The starting design is a 64-residue minibinder set against an HTH GntR-type domain-containing protein from Alphaproteobacteria.

Target sequence: MSRVADILGSLALPPYDPTPLYLRLQEQIKSAIDAGKLKPLEALPGERDIAESFNVSRVTVRKAISGLVEQGLLTQRQGSGTFVAVPPQRVEQPLSRLTSFTEDMRLRGLEASVVWLGRTVSLASPQEAMRLSLSPNDTVARLRRLRFANKVPMAIECATVPTRFLPDPTVVEASLYDVLEARGCLPVRALQRLHAANLNTEDAGMLEVAPGAAALAIDRLSYLENGTPVEFTQSFYRGDAYDFVAELNLRRE

Starting binder: SIHVIDLELDGLRVRVTFDPDESEAIVEITTPDGGSRLEDDAPLNFIAAEAVIIAKRIAEAEDQ

Backbone model:
Amino acid sequence: MSRVADILGSLALPPYDPTPLYLRLQEQIKSAIDAGKLKPLEALPGERDIAESFNVSRVTVRKAISGLVEQGLLTQRQGSGTFVAVPPQRVEQPLSRLTSFTEDMRLRGLEASVVWLGRTVSLASPQEAMRLSLSPNDTVARLRRLRFANKVPMAIECATVPTRFLPDPTVVEASLYDVLEARGCLPVRALQRLHAANLNTEDAGMLEVAPGAAALAIDRLSYLENGTPVEFTQSFYRGDAYDFVAELNLRRE
Amino acid sequence: SIHVIDLELDGLRVRVTFDPDESEAIVEITTPDGGSRLEDDAPLNFIAAEAVIIAKRIAEAEDQ
């Protein structure tokens, strides 16, 4: 019998508890996960085996497992069974340590600077309207800038903000978020997608790399406290992020 | 297989989702009380990239 089956078999369901059996089974499994008795990525026994171990029906087991999958505590994989989900891991680190890669570049004599490529207003594209939950004919502020390390272009950023939050993008000199905060539009959550991309001809030219060169792409959607999207920003980082791309295990095929 | 790793980085809650067999990662950064602001847009990219590196190292170490 597997280690997981032995652990589950040692759990007890009190006979006088009026709580439905599937909820009690869920709580026993959850407690074993929380206590570390069931480790992440471990496979659970089949539903029949669990039913026998707890002396409950297979229907009860299925309902308990489905609930735990919905809660994110278990993962079901087609044809492979049910597994303990990877729990959140908490690592507390100072921000300065997390930016040590960038700070190390600066300590090596690389001076960061920014050149504005544009701060304009125009109609939202259909894609922008979808991302930012805009109505037809809504306008956006677009803020494009080129970031340098010393005299080497490193990254292109293009931020898009609905004009109801930023009517005049030209007021942004250093910090977009300081301007948004002053207008009561404080971003509190960001969802970012990091992926490899090939640069188009215009962006490659601005970054002084060959057309189609690989870059780290980061797409960010930022939200206000009430869940309203306030900013969509796409950034591309060139060759000085190459070791960075390799450490992220981003493939180049 | 998909990994989900929650980190607490300088007072921010950071969730990294990735599959070692894929070439992308998703990072969600949240202020802890909903009333704090994210500091500035440029550091968010660096926080996200560092979080992915940390998360992948944690996942790799667990296979050891």
């Amino acid at each position: 019998m597997s280690r997981v089956a032995d652990i589950l078999g040692s759990l007890a369901l009190p006979p006088y508890d009026p709580t439905p059996l599937y909820l009690r089974l869920q709580e026993q499994i959850k407690s074993a996960i929380d206590a570390g008795k069931l480790k992440p990525l471990e496979a659970l026994p089949g539903e029949r085996d669990i039913a026998e171990s707890f002396n409950v029906s297979r229907v009860t087991v299925r309902k308990a497992i489905s609930g735990l999958v919905e809660q994110g505590l278990l993962t079901q994989r087609q044809g492979s069974g049910t597994f303990v989900a990877v729990p959140p891991q908490r690592v507390e680190q100072p921000l300065s340590r997390l930016t040590s890669f960038t700070e190390d570049m600066r300590l090596r004599g690389l001076e960061a600077s920014v050149v504005w490529l544009g701060r304009t207003v125009s109609l939202a594209s259909p894609q922008e309207a979808m991302r930012l939950s805009l109505s037809p004919n809504d306008t956006v502020a677009r803020l494009r800038r080129l970031r340098f390390a010393n005299k080497v272009p490193m990254a292109i950023e293009c931020a898009t903000v609905p004009t109801r939050f930023l009517p005049d993008p030209t007021v942004v000199e250093a910090s977009l978020y300081d301007v948004l905060e002053a207008r009561g539009c404080l971003p509190v959550r960001a969802l970012q997608r990091l992926h490899a991309a090939n640069l188009n001809t215009e962006d490659a030219g601005m970054l002084e790399v060959a057309p189609g060169a690989a870059a780290l792409a980061i797409d960010r959607l930022s939200y206000l406290e009430n869940g309203t999207p306030v900013e969509f920003t796409q950034s591309f980082y060139r060759g000085d992020a190459y070791d960075f791309v390799a450490e992220l295990n981003l493939r180049r095929e | 297989s998909i990994h989900v790793i929650d980190l607490e980085l300088d007072g921010l809650r950071v969730r990294v989702t990735f599959d070692p067999d894929e070439s992308e990662a998703i990072v969600e950064i949240t202020t802890p009380d909903g009333g704090s602001r994210l500091e500035d847009d440029a550091p968010l990219n660096f926080i996200a990239a560092e979080a992915v590196i940390i998360a992948k190292r944690i996942a790799e170490a667990e296979d050891q």

The binder's third strand pairs with the target's backbone around Ala190 to Leu194, and its first strand runs along target Gln89 to Gln93. A loop meets target Tyr177 and nearby charges, while the helix lies across target Ile218, Tyr237, Phe244 and Leu248. All structures and binding effects described here come from prediction, not laboratory measurement. Each trial alters the working design, the best binder so far.

The first trial is Asp41→Leu + Asn45→His. Binder Asp41 forms a salt bridge with target Arg145, and binder Asn45 hydrogen-bonds to target Arg220, Ser235 and Tyr237. Bearing these substitutions, the binder is predicted to bind less strongly. Leucine loses the bridge, histidine bonds to target Gln192 and Ser235, and the shifted helix loses contacts with target Phe244 and Leu248. Either change could disturb this polar anchorage.

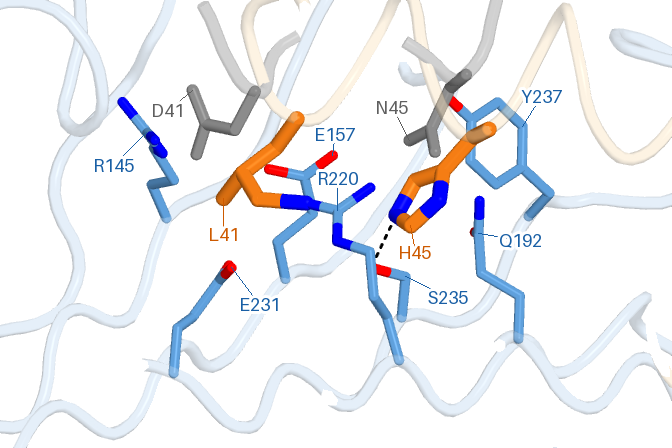
Asp41→Leu + Asn45→His near target Arg145, Arg220 and Tyr237, with old side chains gray, new ones orange and target residues blue. Dashes in these pictures mark polar contacts in a single prediction; the text follows the consensus of the predictions, so the two can differ.

In Asp6→Gly + Val27→Met, both original residues pair with the target's backbone, and they also touch target Pro88 and Leu194, respectively. Against the working design, the variant loses heavily on predicted affinity. No reliable pose emerges. Glycine may loosen the first strand, or methionine may crowd the third.

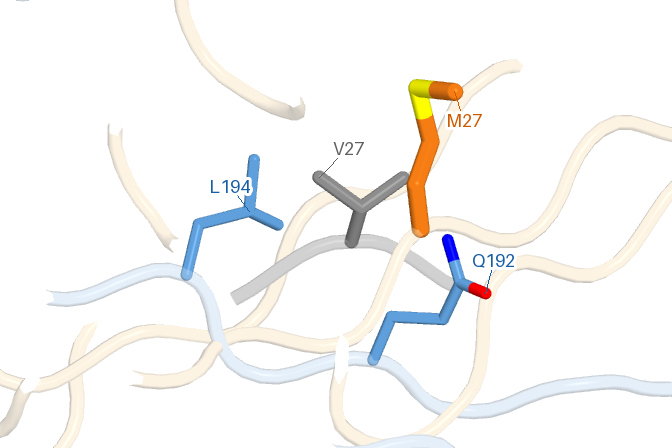
Val27→Met, overlaid on the earlier pose, beside target Gln192 and Leu194.

Ile29→Thr + Glu50→Arg alters a strand residue backbone-bonded to target Ala190 and a helix residue touching target Leu98. Introducing the pair raises predicted affinity, and both are carried forward. Threonine keeps the backbone bond, while arginine lies near the like-charged target Arg108. These contacts do not explain the gain.

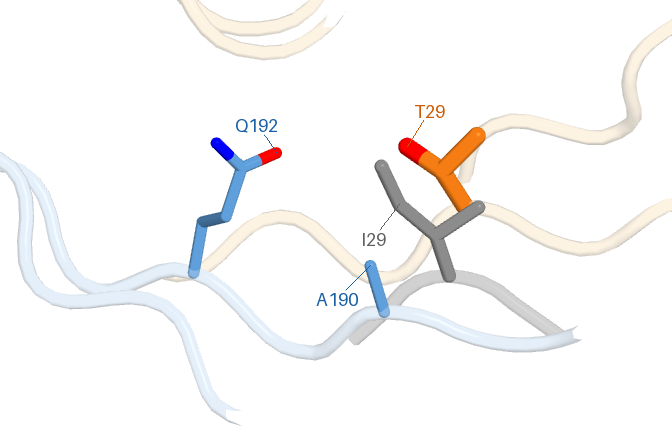
Ile29→Thr beside target Ala190 and Gln192.

Ala49→Lys + Lys56→Pro changes the helix, where binder Ala49 rests on target Phe244 and binder Lys56 now has no steady partner. So altered, the binder is predicted to bind far less strongly. Its placement becomes uncertain. Lysine would bring charge into a hydrophobic patch and proline tends to break helices, so either could be responsible.

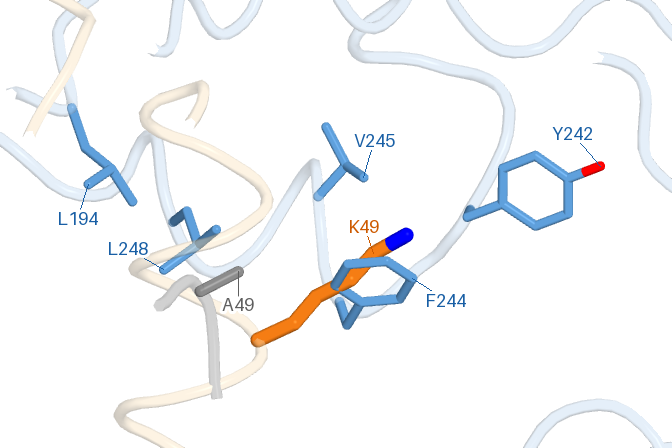
Ala49→Lys, overlaid on the earlier pose, near target Leu194, Phe244 and Leu248.

In Ile2→Val + Phe46→Ile, the former residue makes no lasting contact, while the latter lies against target Phe101, Asp104 and Phe244. The variant roughly ties on predicted affinity and is set aside. The pose shifts and binder Ile46 retains only target Phe101, suggesting that the aromatic ring is dispensable.

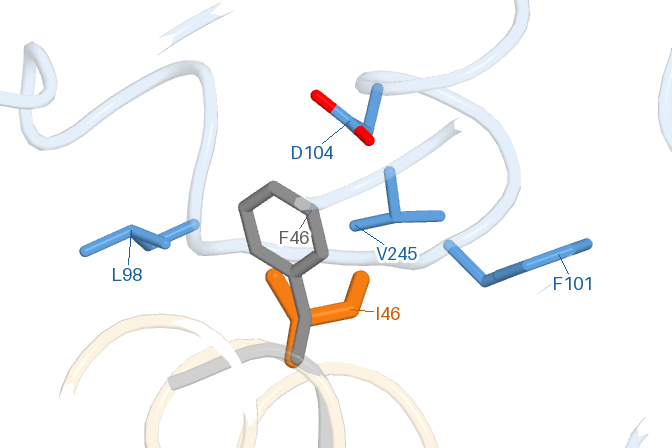
Phe46→Ile near target Phe101 and Asp104, with the old binder overlaid on the new pose.

Glu24→Asp + Pro43→His replaces a salt-bridge partner of target Arg193 and a residue touching target Phe101. Introducing both raises predicted affinity, and the variant becomes the working design. Aspartate preserves the bridge, histidine grazes target Leu98, and binder Phe46 also reaches that leucine in a shifted pose. The reseating may help, but neither substitution can be credited alone.

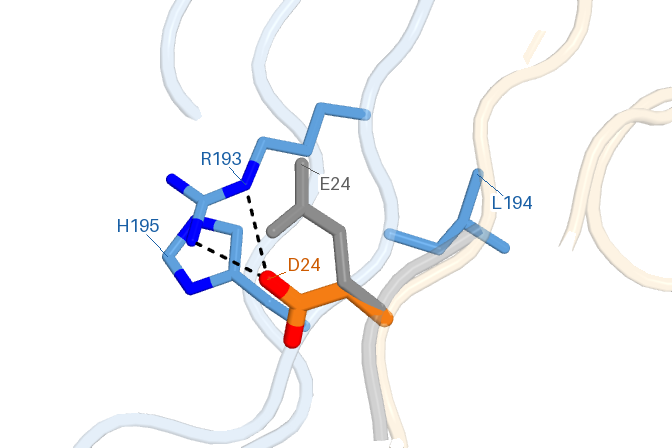
Glu24→Asp near target Arg193 and His195, with the old binder overlaid on the new pose.

Asp10→Glu + Val52→Leu involves only light contacts, the aspartate with target Leu95 and Ser96 and the valine with target Leu194. Bearing these substitutions, the binder has essentially unchanged predicted strength, and they are not kept. Glutamate finds no steady partner, while leucine fits against target Leu194 and Leu248. The extra bulk seems tolerated without clear benefit.

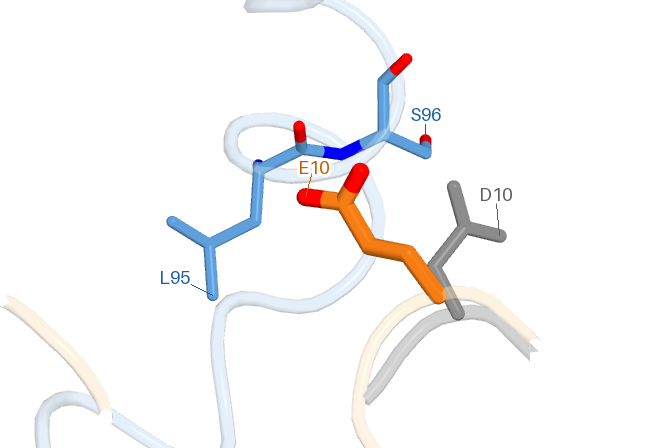
Asp10→Glu near target Leu95 and Ser96, with the old binder overlaid on the new pose.

Arg37→Ile + Asp41→Tyr changes the loop, where the arginine bridges to target Asp178 and Glu181 and the aspartate now bridges to target Arg147. Against the working design, the variant loses greatly on predicted affinity. The model finds no dependable pose. Removing complementary charges is a plausible cause, though tyrosine's bulk could contribute.

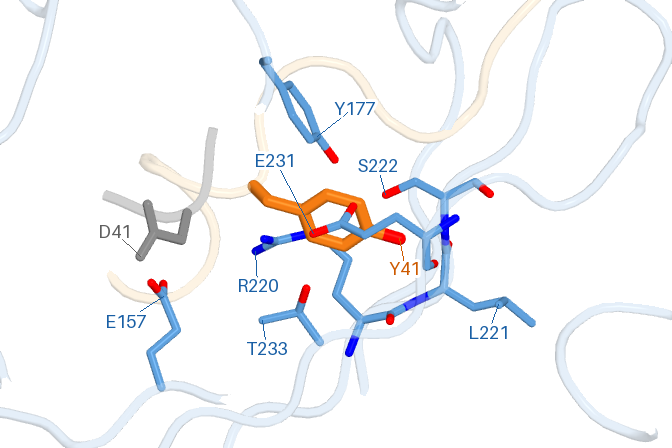
Asp41→Tyr, overlaid on the earlier pose, near target Glu157, Tyr177 and Arg220.

In Leu44→Met + Phe46→Ser, the leucine sits against target Tyr177, Ala190 and Arg220, and the phenylalanine against target Leu98. Introducing the pair leaves predicted affinity about level, so the working design stands. Methionine keeps target Tyr177 and Arg220, and serine touches target Ser100. Methionine probably serves as a similar nonpolar filler.

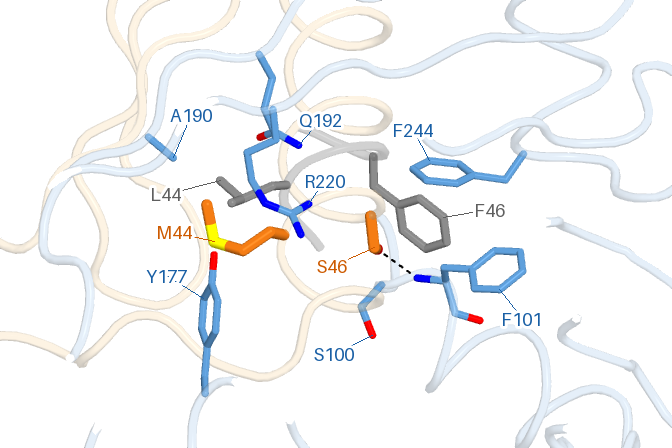
Leu44→Met + Phe46→Ser among target Ser100, Phe101, Tyr177 and Arg220.

Phe46→Met + Arg50→Gly again replaces the ring touching target Leu98, along with an arginine that brushes target Gln93 and Leu95. The resulting binder is expected to bind about as strongly and is not adopted. In a shifted pose, methionine meets target Ser100 and Phe101, while glycine makes no steady contact. The arginine side chain therefore seems to contribute little.

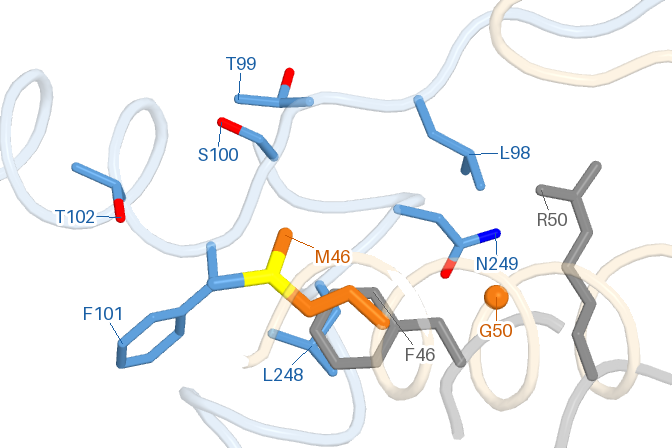
Phe46→Met + Arg50→Gly near target Leu98, Ser100 and Phe101.

In Asn45→Trp + Arg57→Met, the asparagine hydrogen-bonds to target Gln192, Arg220 and Tyr237, whereas the arginine now lacks a stable partner. The variant loses by a wide margin on predicted affinity. Tryptophan lies against target Ile218, Tyr237 and Tyr242 but keeps only the bond to Tyr237, and methionine stays unengaged. Added surface probably cannot replace asparagine's compact polar network.

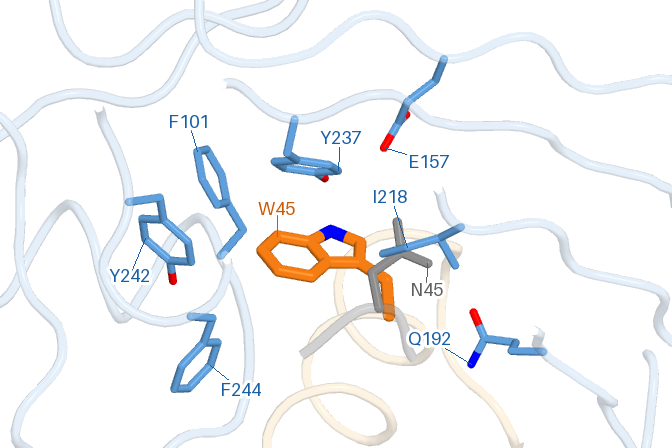
Asn45→Trp among target Gln192, Ile218, Tyr237 and Tyr242.

Asp10→Asn + Leu44→Val changes the residue skimming target Leu95 and Ser96 and the leucine against target Tyr177, Ala190 and Arg220. Introducing them roughly maintains predicted affinity, and neither is retained. Asparagine bonds to the backbone of target Leu98, while valine holds only target Arg220. The gain and loss may offset each other.

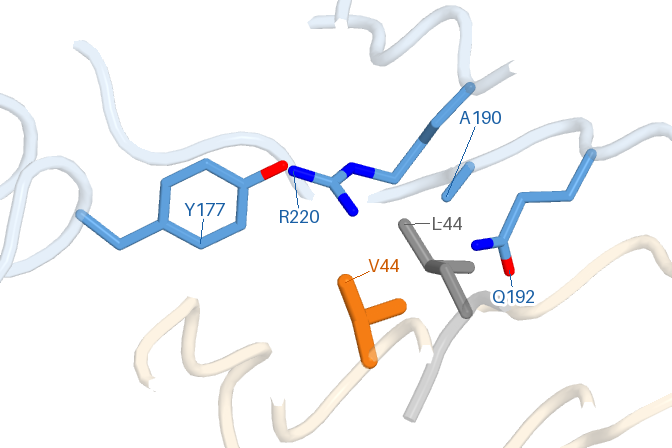
Leu44→Val near target Tyr177, Ala190 and Arg220.

In Glu39→Leu + Ala48→Leu, the glutamate lightly touches target Ser100 and Tyr177, and the alanine rests on target Leu194. Bearing both leucines, the binder is predicted to bind much less strongly. Binder Leu39 reaches target Leu98, and binder Leu48 meets target Gln192, Leu194 and Ile218. The pose shifts and binder Asn45 loses its packing against target Tyr237, so the added bulk may displace the helix.

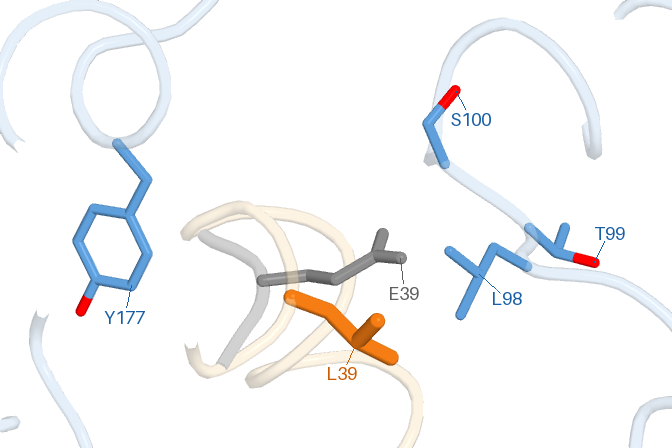
Glu39→Leu near target Leu98, Ser100 and Tyr177.

Leu7→Glu + Leu38→Val replaces a leucine grazing target Val91 and another nestled against target Tyr177 and Pro187 to Arg189. Against the working design, the variant about ties on predicted affinity and is dropped. Glutamate makes no steady contact and valine keeps only target Tyr177, suggesting that the other contacts are not essential.

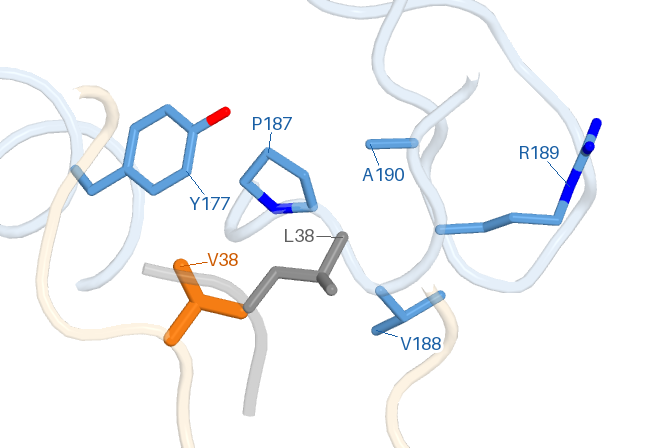
Leu38→Val near target Tyr177, Pro187 and Arg189.

Leu44→Arg + Arg50→Lys revisits the leucine beside target Tyr177, Ala190 and Arg220 and the arginine brushing target Gln93 and Leu95. Introducing these substitutions lowers predicted affinity. Binder Arg44 hydrogen-bonds to target Tyr177 and the Pro187 backbone, lysine touches target Leu95, and the pose shifts. Since methionine and valine are tolerated at binder position 44, a positive charge beside target Arg220 is the likelier problem.

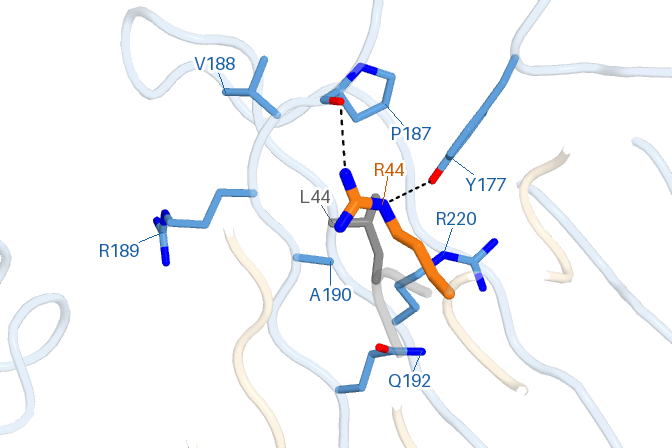
Leu44→Arg among target Tyr177, Pro187 and Arg220.

In Ser23→Gly + Ile58→Leu, the serine is in faint contact with target Leu194 and the isoleucine has no regular partner. The altered binder is predicted to bind with much the same strength, leaving the working design in place. Glycine stays near target Leu194, and leucine reaches target Val91 as the pose shifts. Both positions appear peripheral.

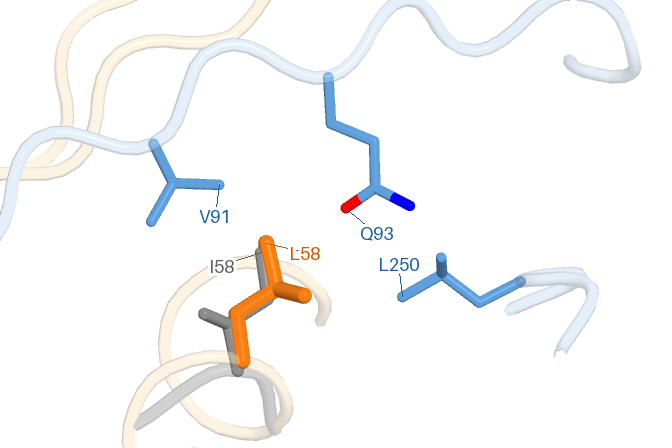
Ile58→Leu near target Val91 and Gln93, with the old binder overlaid on the new pose.

In Thr31→Ala + Ala49→Val, the threonine bonds to the backbone of target Val188 through both its backbone and side chain, while the alanine now only skims target Leu194. Against the working design, the variant wins on predicted affinity and is kept. Binder Ala31 retains the backbone bond and rests on target Val188, while binder Val49 reaches target Phe244 and Leu248. Better filling of that hydrophobic patch is a likely reason, although neither change is tested alone.

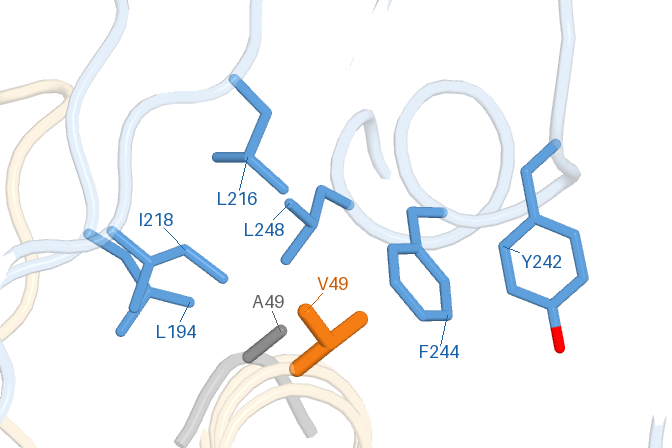
Ala49→Val among target Leu194, Phe244 and Leu248.

This variant is the best overall, with a confidently modelled interface and far stronger predicted binding than the start. It carries Glu24→Asp + Ile29→Thr + Thr31→Ala + Pro43→His + Ala49→Val + Glu50→Arg.

Final binder: SIHVIDLELDGLRVRVTFDPDESDAIVETTAPDGGSRLEDDAHLNFIAVRAVIIAKRIAEAEDQ

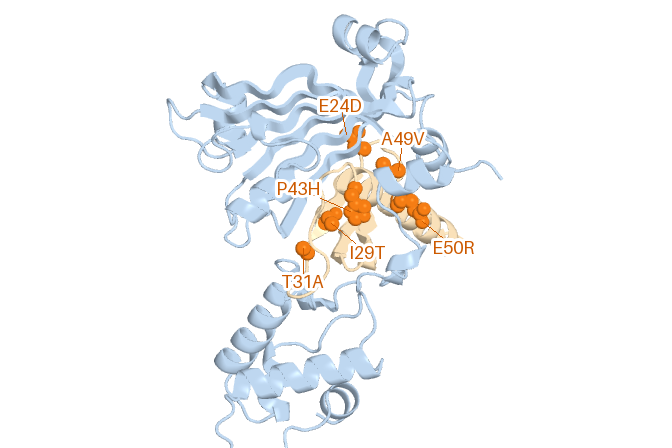
The final complex, with the target pale blue, the binder pale orange and side chains that differ from the start as orange spheres.

Because every trial pairs substitutions, preferences at single positions remain inferences. The predictions favor a binder whose positions 25 to 31 pair with the target's backbone from Val188 to Leu194, with acidic residues at binder positions 24 and 28 facing target Arg193 and Arg189. They favor keeping binder Arg37 opposite target Asp178 and Glu181, binder Asp41 near target Arg145 and Arg147, and binder Asn45 among target Gln192, Arg220, Ser235 and Tyr237. Nonpolar side chains suit binder positions 38 and 44 near target Tyr177. The helix does best with a small residue at 48 and modest hydrophobic ones at 49, 52 and 53, covering target Leu194, Phe244 and Leu248, while binder positions 10, 46 and 50 are permissive. The predictions disfavor bulk at binder positions 45 and 48, positive charge at 44 or 49, loss of the loop's salt bridges, and changes likely to disrupt the strands or helix.